# Substitutions in a nanobody against a bAvd-like domain-containing protein

The target is a bAvd-like domain-containing protein from Desulfobacterales, and the binder is a nanobody; each chain is numbered sequentially from its first residue.

Target sequence: MAKYEHLPIYKKAFELNVYFETIVRGFSRYHKYSLGTELRTSARDAVQLIIRANNTRDKNPILLELREHLEKIKLTIRLCKEVKAFNNFNSFQVAFNLVSDISRQNEGWLKSLRLKKQ

Starting nanobody: QVQLVESGGGLAQAGGSLRLSCAASGRTSNIVTIAWFRQPPGKEREFVAAGLWRGESTYYADSVKGRFTISRDNAKNTVYLQMNSLKPEDTAVYYCAAEALNADDPDRIDDYWGQGTQVTVSS

Folding the sequences together gives this model.
């Protein structure tokens, strides 16, 4: 098991990826290859940023980039809700909570880096 | 293609505890999300808790955070809702619900609901 696979933030980001791969299958054709592709690709990129942060000594710039990226994913999720790309009773809630959990862990990681410098 | 059967409801005193069970059967490998909803008397059905079928992530309504815990026994295909510190306002019919991939069309995700189990919390 790679070292980053033990990180809670990695576990959550991987779950987000699996979730988006699954639920985008149920998007209408109109949304599947637009908003659906955006959800899937952006979730993949989040995992890659987490892996890069784990493998890099100066993590702060990467985690700040991840912060901005997660806000873009939240926007895409809200757009999916507004245009009714989500077809099931709880897809918006699950998607939004998964990204929000990742965001909270990213903020905790940034905080821990600041505290180490003090 | 997925059947959900709730059990464990009943009468409880305020401050007490109950554990609800949701037994899933059929094509349980197709389940994506499992959730608990409740319908209080005279009110709309509301979200209580949810979890990923494959994963550790769980989510709770603010009204139950810290009091209710969702968990799963994978060997039994059963999801639990542990309800502690019960309040009279927790009185409701509790429903287990699942989002699952359609067995015949992999591009469909269907909603499945159990029949509900009554929880009554007295003062």

Every structure and every outcome below is a structure prediction model's reading of the interface; nothing was measured in a laboratory.

1. The first mutant carried p.Asp107Trp, in CDR3 of the nanobody. In the starting design, Asp107 formed a salt bridge with the target's Lys32. The substitution was predicted to be neutral, so the starting design remained the best design so far. Trp107 gave up the salt bridge and made only loose contact with target residues Arg25, Gly26 and Lys32. Since losing an ion pair cost nothing overall, that pair probably contributed little to predicted affinity.

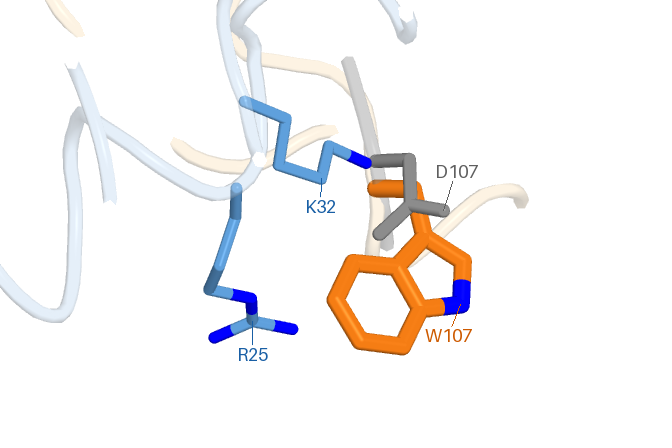
Close-up of p.Asp107Trp, with the old side chain in gray, the new one in orange and target residues Arg25 and Lys32 in blue. Only one of the repeated predictions is pictured each time, with dashes for its possible hydrogen bonds; the text counts only contacts that most of the models share.

2. The next mutant carried p.Val32Gln, in CDR1. Val32 was a compact, nonpolar residue resting against Tyr19 and Thr22 on the target's helices. Predicted affinity decreased, and the substitution was dropped. Gln32 gained a hydrogen bond to Thr22 and still touched it, but lost Tyr19. Elsewhere, the binder's Glu99 lost some of its contacts with Asn90 and Ser91. The likely reason is that one polar contact did not repay the lost nonpolar packing against the Tyr19 ring.

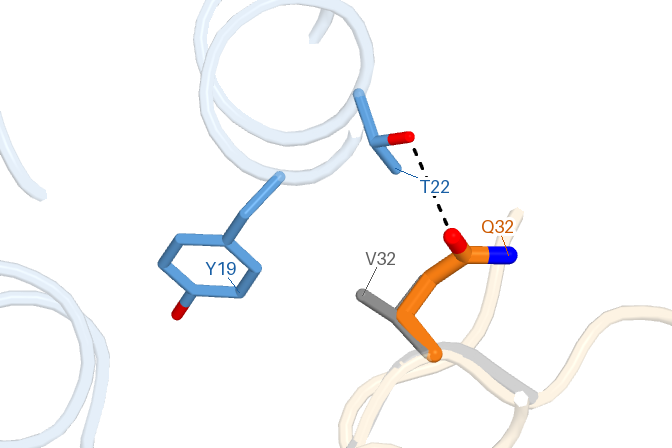
Close-up of p.Val32Gln beside target residues Tyr19 and Thr22.

3. The same CDR1 position was then changed to an aromatic residue, p.Val32Tyr. The residue being replaced was again Val32, with its contacts to the target's Tyr19 and Thr22. This substitution, too, was predicted to be deleterious, and Val32 stayed. Tyr32 packed against Thr22 but no longer against Tyr19. Tyrosine is much larger than valine, and the extra bulk may have been hard to place here. Both replacements at this position lost the Tyr19 contact.

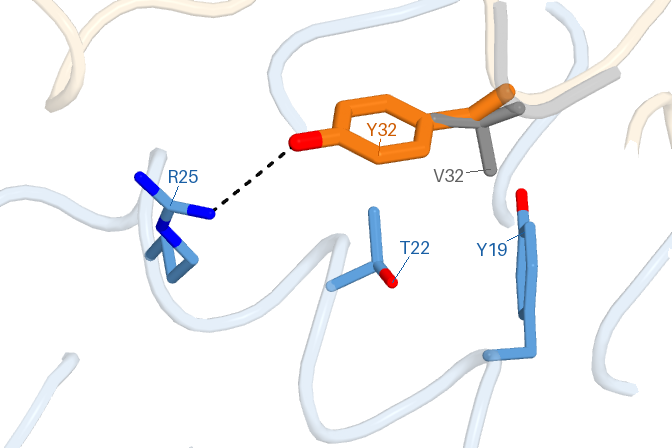
Close-up of p.Val32Tyr beside target residues Tyr19, Thr22 and Arg25.

4. In CDR2, p.Tyr59Leu replaced an aromatic residue that lay against Asn97 and Leu98 of the target. The predicted effect was positive, and this mutant became the best design so far, carrying Leu59 forward. Leu59 kept both neighbors. Around it, the binder's Phe37 and Phe47 gained contacts with Gln93 and Asn97, and the backbone of Thr58 gained a hydrogen bond to Lys12. In exchange, Ser57 lost its hydrogen bond to Lys12, and Glu99 and Ile109 each lost a contact with Asn88. A plausible reading is that a smaller, purely nonpolar side chain suited the surface beside Leu98 and let the neighboring residues settle closer.

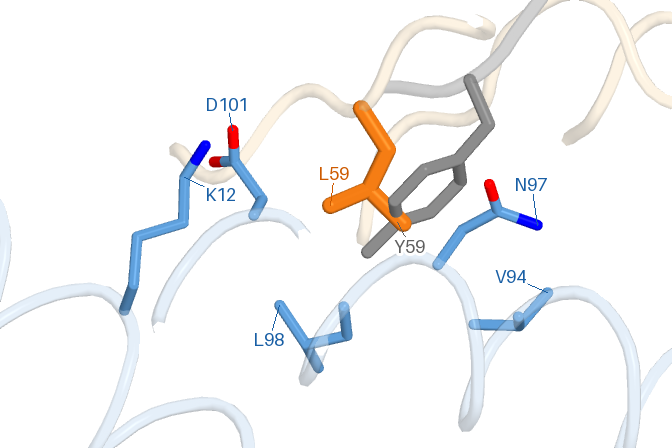
Close-up of p.Tyr59Leu beside target residues Lys12, Val94, Asn97, Leu98 and Asp101.

5. The mutant p.Thr33Glu placed a negative charge in CDR1. Thr33 was a small residue packed against the target's Tyr19 and Val94. Predicted affinity fell sharply, and Thr33 was retained. The model could not place this mutant on the target with any confidence, so there are no new contacts to interpret. The probable cause is that a charged carboxylate is costly to bury against a nonpolar valine and an aromatic ring.

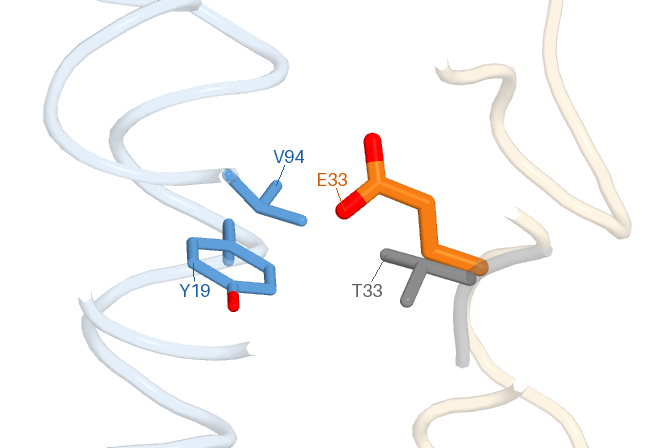
Close-up of p.Thr33Glu, laid onto the earlier design's pose, beside target residues Tyr19 and Val94.

6. Four substitutions came together in this mutant: p.Gly55Thr, p.Thr58Asn and p.Leu59Asn in CDR2, and p.Asp111Phe in CDR3. Gly55 had only grazed Glu15; Thr58 bonded to Lys12 through its backbone; Leu59 packed on Asn97 and Leu98; and Asp111 was hydrogen-bonded to Asn88, Asn90 and the backbone of Phe89. The combination was predicted to be harmful, and none of it was kept. Asn58 preserved the backbone bond, but Asn59 touched only Leu98, and Phe111 packed on Asn88 without any hydrogen bond. The losses at 59 and 111 may both have mattered, since one removed nonpolar contact and the other removed polar contact, but the mutant cannot separate them.

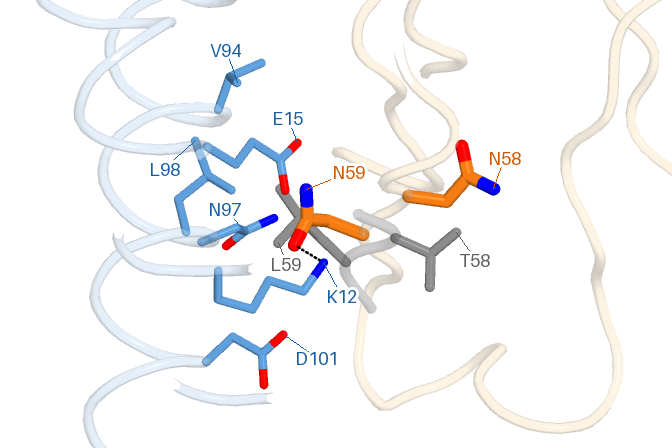
Close-up of p.Leu59Asn and p.Thr58Asn beside target residues Lys12, Glu15, Val94, Asn97, Leu98 and Asp101.

7. Next came p.Ser57Asp, in CDR2. Ser57 sat between the target's Lys12 and Glu15, touching both and hydrogen-bonding to Glu15 through its side chain and its backbone. The substitution was predicted to be strongly deleterious, and Ser57 remained. Asp57 did form a salt bridge with Lys12, yet both hydrogen bonds to Glu15 disappeared. The likely reason is charge: an aspartate held against Glu15 sets two negative groups side by side, and the attraction to Lys12 apparently did not make up for it.

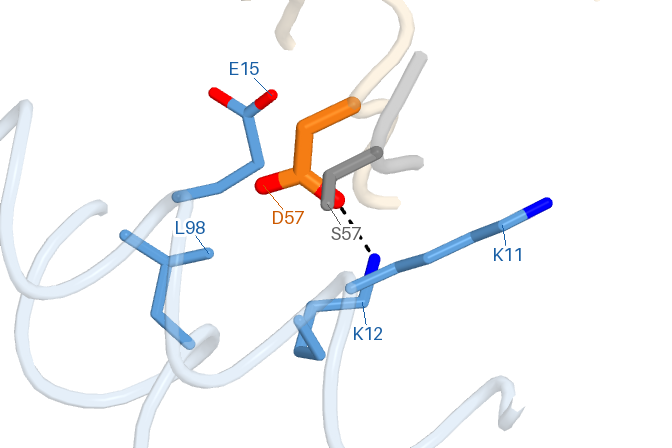
Close-up of p.Ser57Asp beside target residues Lys11, Lys12, Glu15 and Leu98.

8. The mutant p.Leu101Ile exchanged one nonpolar CDR3 residue for another of the same size. Leu101 had made only slight contact with the target's Thr22. The substitution was predicted to be harmless but no improvement, so Leu101 stayed in the best design so far. Ile101 had no steady contact with the target. With so little contact to lose, a small change of shape would be expected to matter little.

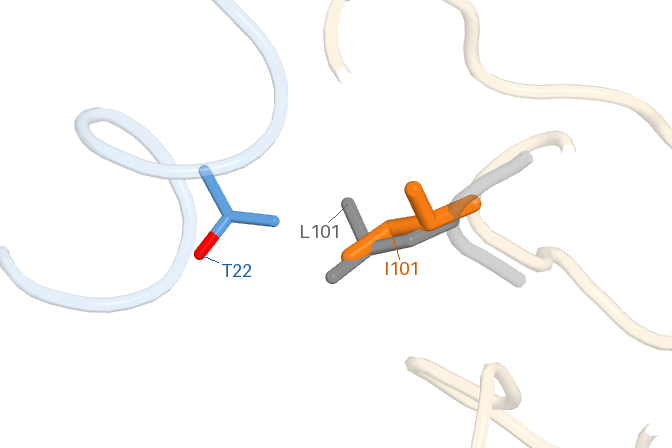
Close-up of p.Leu101Ile beside target residue Thr22.

9. Another set of four followed: p.Arg54Ser and p.Glu56Asp in CDR2, with p.Asp107Gln and p.Ile109Leu in CDR3. Arg54 had no steady contact; Glu56 bonded to Glu15 through its backbone; Asp107 now formed a salt bridge with Arg25; and Ile109 packed on Ile23. Predicted affinity increased, and all four substitutions were carried forward in the new best design so far. Ser54 lightly touched Glu15 and Val18, while Asp56 had no steady contact. Gln107 packed on Arg25 and formed a backbone-to-backbone hydrogen bond with Gly26, and Leu109 reached both Thr22 and Ile23. The CDR3 changes brought the clearer new contacts, but the gain belongs to the set and cannot be assigned to any one member.

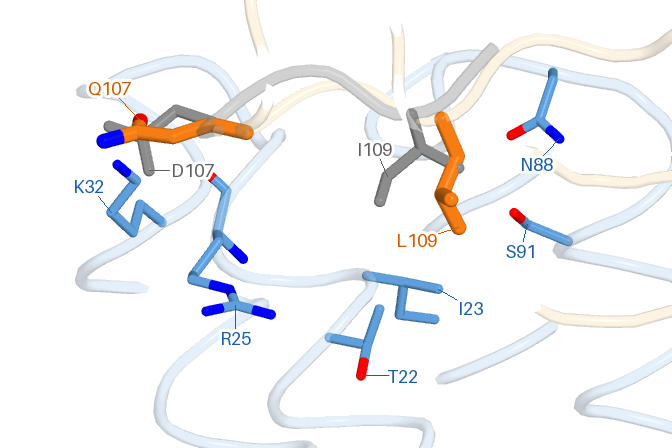
Close-up of p.Ile109Leu and p.Asp107Gln beside target residues Thr22, Ile23, Arg25, Lys32, Asn88 and Ser91.

10. In CDR1, p.Ser29Phe replaced a small polar residue that had no steady contact with the target. The substitution was predicted to be beneficial, and Phe29 joined the best design so far. Phe29 did not touch the target either, and no other contact changed noticeably. The contacts therefore leave the gain unexplained; an indirect effect within the nanobody is possible, but nothing here shows one.

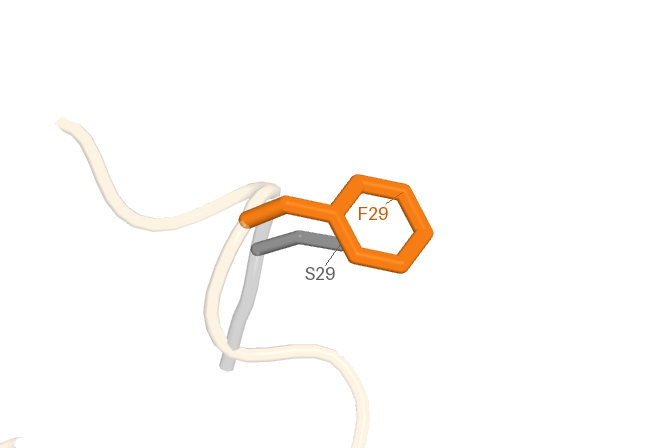
Close-up of p.Ser29Phe, with no target residue close enough to be drawn.

11. The mutant p.Leu52Tyr enlarged a CDR2 residue. Leu52 had lain lightly against Glu15, Tyr19, Val94 and Leu98 of the target. The predicted effect was strongly negative, and Leu52 was kept. Tyr52 packed against Glu15 alone, losing its largely nonpolar neighbors. The larger, partly polar side chain probably did not fit the space that leucine had occupied.

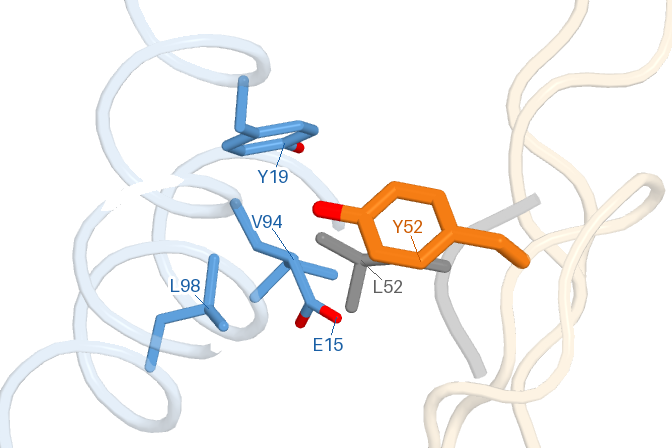
Close-up of p.Leu52Tyr beside target residues Glu15, Tyr19, Val94 and Leu98.

12. This mutant combined p.Asp56Tyr and p.Thr58Ser in CDR2 with p.Arg108Lys and p.Asp111Asn in CDR3. Asp56 and Thr58 made backbone hydrogen bonds to Glu15 and Lys12; Arg108 packed on Asn87; and Asp111 hydrogen-bonded to Asn88, Asn90 and the backbone of Phe89 and Asn90. Predicted affinity decreased, and all four were discarded. Ser58 kept its backbone bond, but Tyr56 only brushed Glu15, Lys108 lost steady contact, and Asn111 kept a hydrogen bond to Asn90 alone. Fewer polar contacts could account for the drop, though the share of each substitution is unknown.

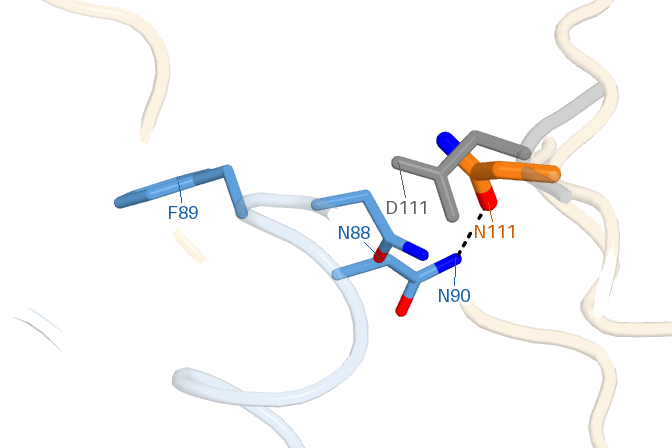
Close-up of p.Asp111Asn beside target residues Asn88, Phe89 and Asn90.

13. Position 107 in CDR3 was revisited with p.Gln107Asn. Gln107 packed on the target's Arg25 and shared a backbone-to-backbone hydrogen bond with Gly26. The substitution was predicted to be neutral, and Gln107 stayed. Asn107 reproduced both contacts, as might be expected of a side chain with the same amide group on a shorter stem.

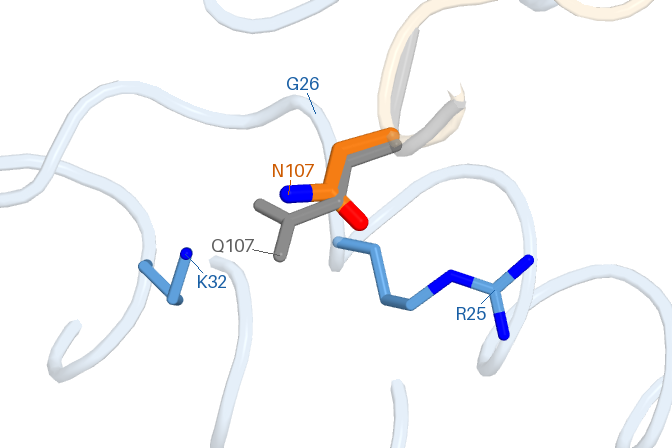
Close-up of p.Gln107Asn beside target residues Arg25, Gly26 and Lys32.

14. The mutant p.Glu99Leu removed a charged residue from CDR3. Glu99 hydrogen-bonded to Tyr19, Asn88 and Ser91, including the backbone of Ser91, and packed on Tyr19 and Asn90. Predicted affinity fell sharply, and Glu99 was retained. The model gave no trustworthy placement for this mutant. A leucine side chain cannot hydrogen-bond, so the loss of that whole polar network is the likely reason.

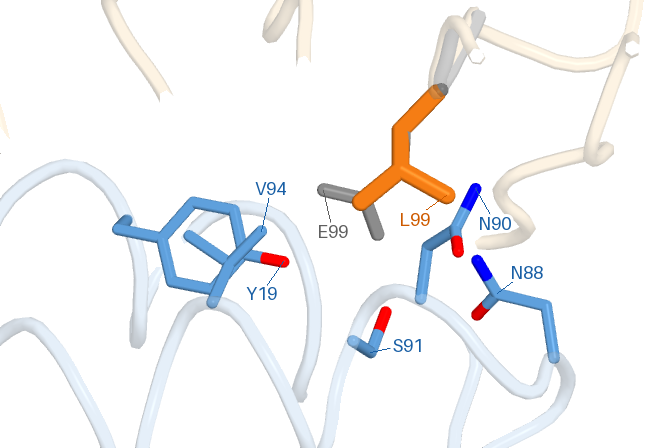
Close-up of p.Glu99Leu, laid onto the earlier design's pose, beside target residues Tyr19, Asn88, Asn90, Ser91 and Val94.

15. The last mutant carried p.Ser54Thr, in CDR2. Ser54 made slight contact with the target's Val18. The substitution was predicted to be harmless, without any gain, and Ser54 stayed. Thr54 touched Val18 just as lightly, in keeping with the small chemical difference between the two residues.

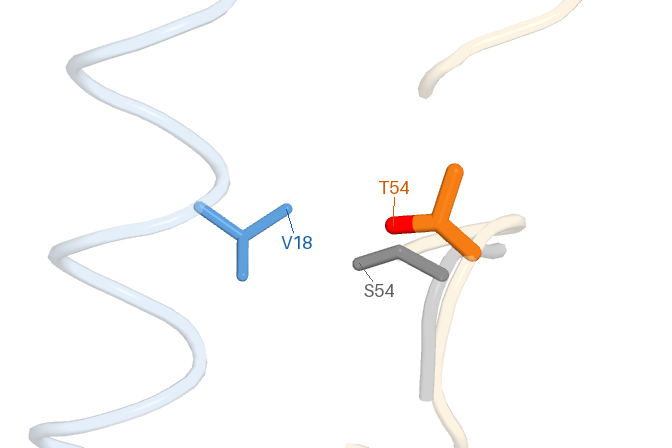
Close-up of p.Ser54Thr beside target residue Val18.

The overall best was thus the mutant from paragraph 10, carrying p.Ser29Phe, p.Arg54Ser, p.Glu56Asp, p.Tyr59Leu, p.Asp107Gln and p.Ile109Leu. Its predicted affinity was far higher than that of the starting design, and its interface was modelled with confidence.

Final nanobody: QVQLVESGGGLAQAGGSLRLSCAASGRTFNIVTIAWFRQPPGKEREFVAAGLWSGDSTLYADSVKGRFTISRDNAKNTVYLQMNSLKPEDTAVYYCAAEALNADDPQRLDDYWGQGTQVTVSS

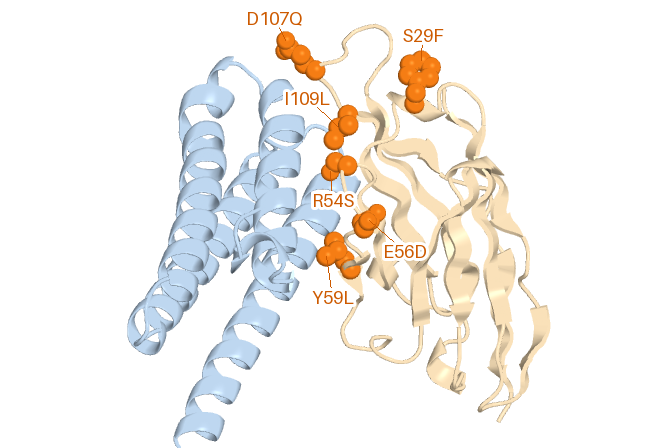
The whole final complex, with the target in pale blue, the binder in pale orange and the side chains that differ from the start as orange spheres.

**What this target wants from a binder**

The predictions favor compact, uncharged residues opposite the target's Tyr19, Val94 and Leu98. Valine at 32, threonine at 33 and leucine at 52 each outperformed every replacement tried, and leucine at 59 improved on tyrosine. Larger aromatics at 32 and 52, and a charge at 33, are best avoided.

Around Asn88, Asn90 and Ser91, the predictions favor side chains that can hydrogen-bond. Glu99 appears essential. Asp111 seems valuable, although it was changed only alongside other residues. Near Glu15, the small, neutral Ser57 is preferred to an added negative charge.

Position 107 tolerates variety, and positions 54 and 101 accepted close relatives. The benefit of Phe29 remains unexplained by contacts, and the gain from the set at 54, 56, 107 and 109 remains shared.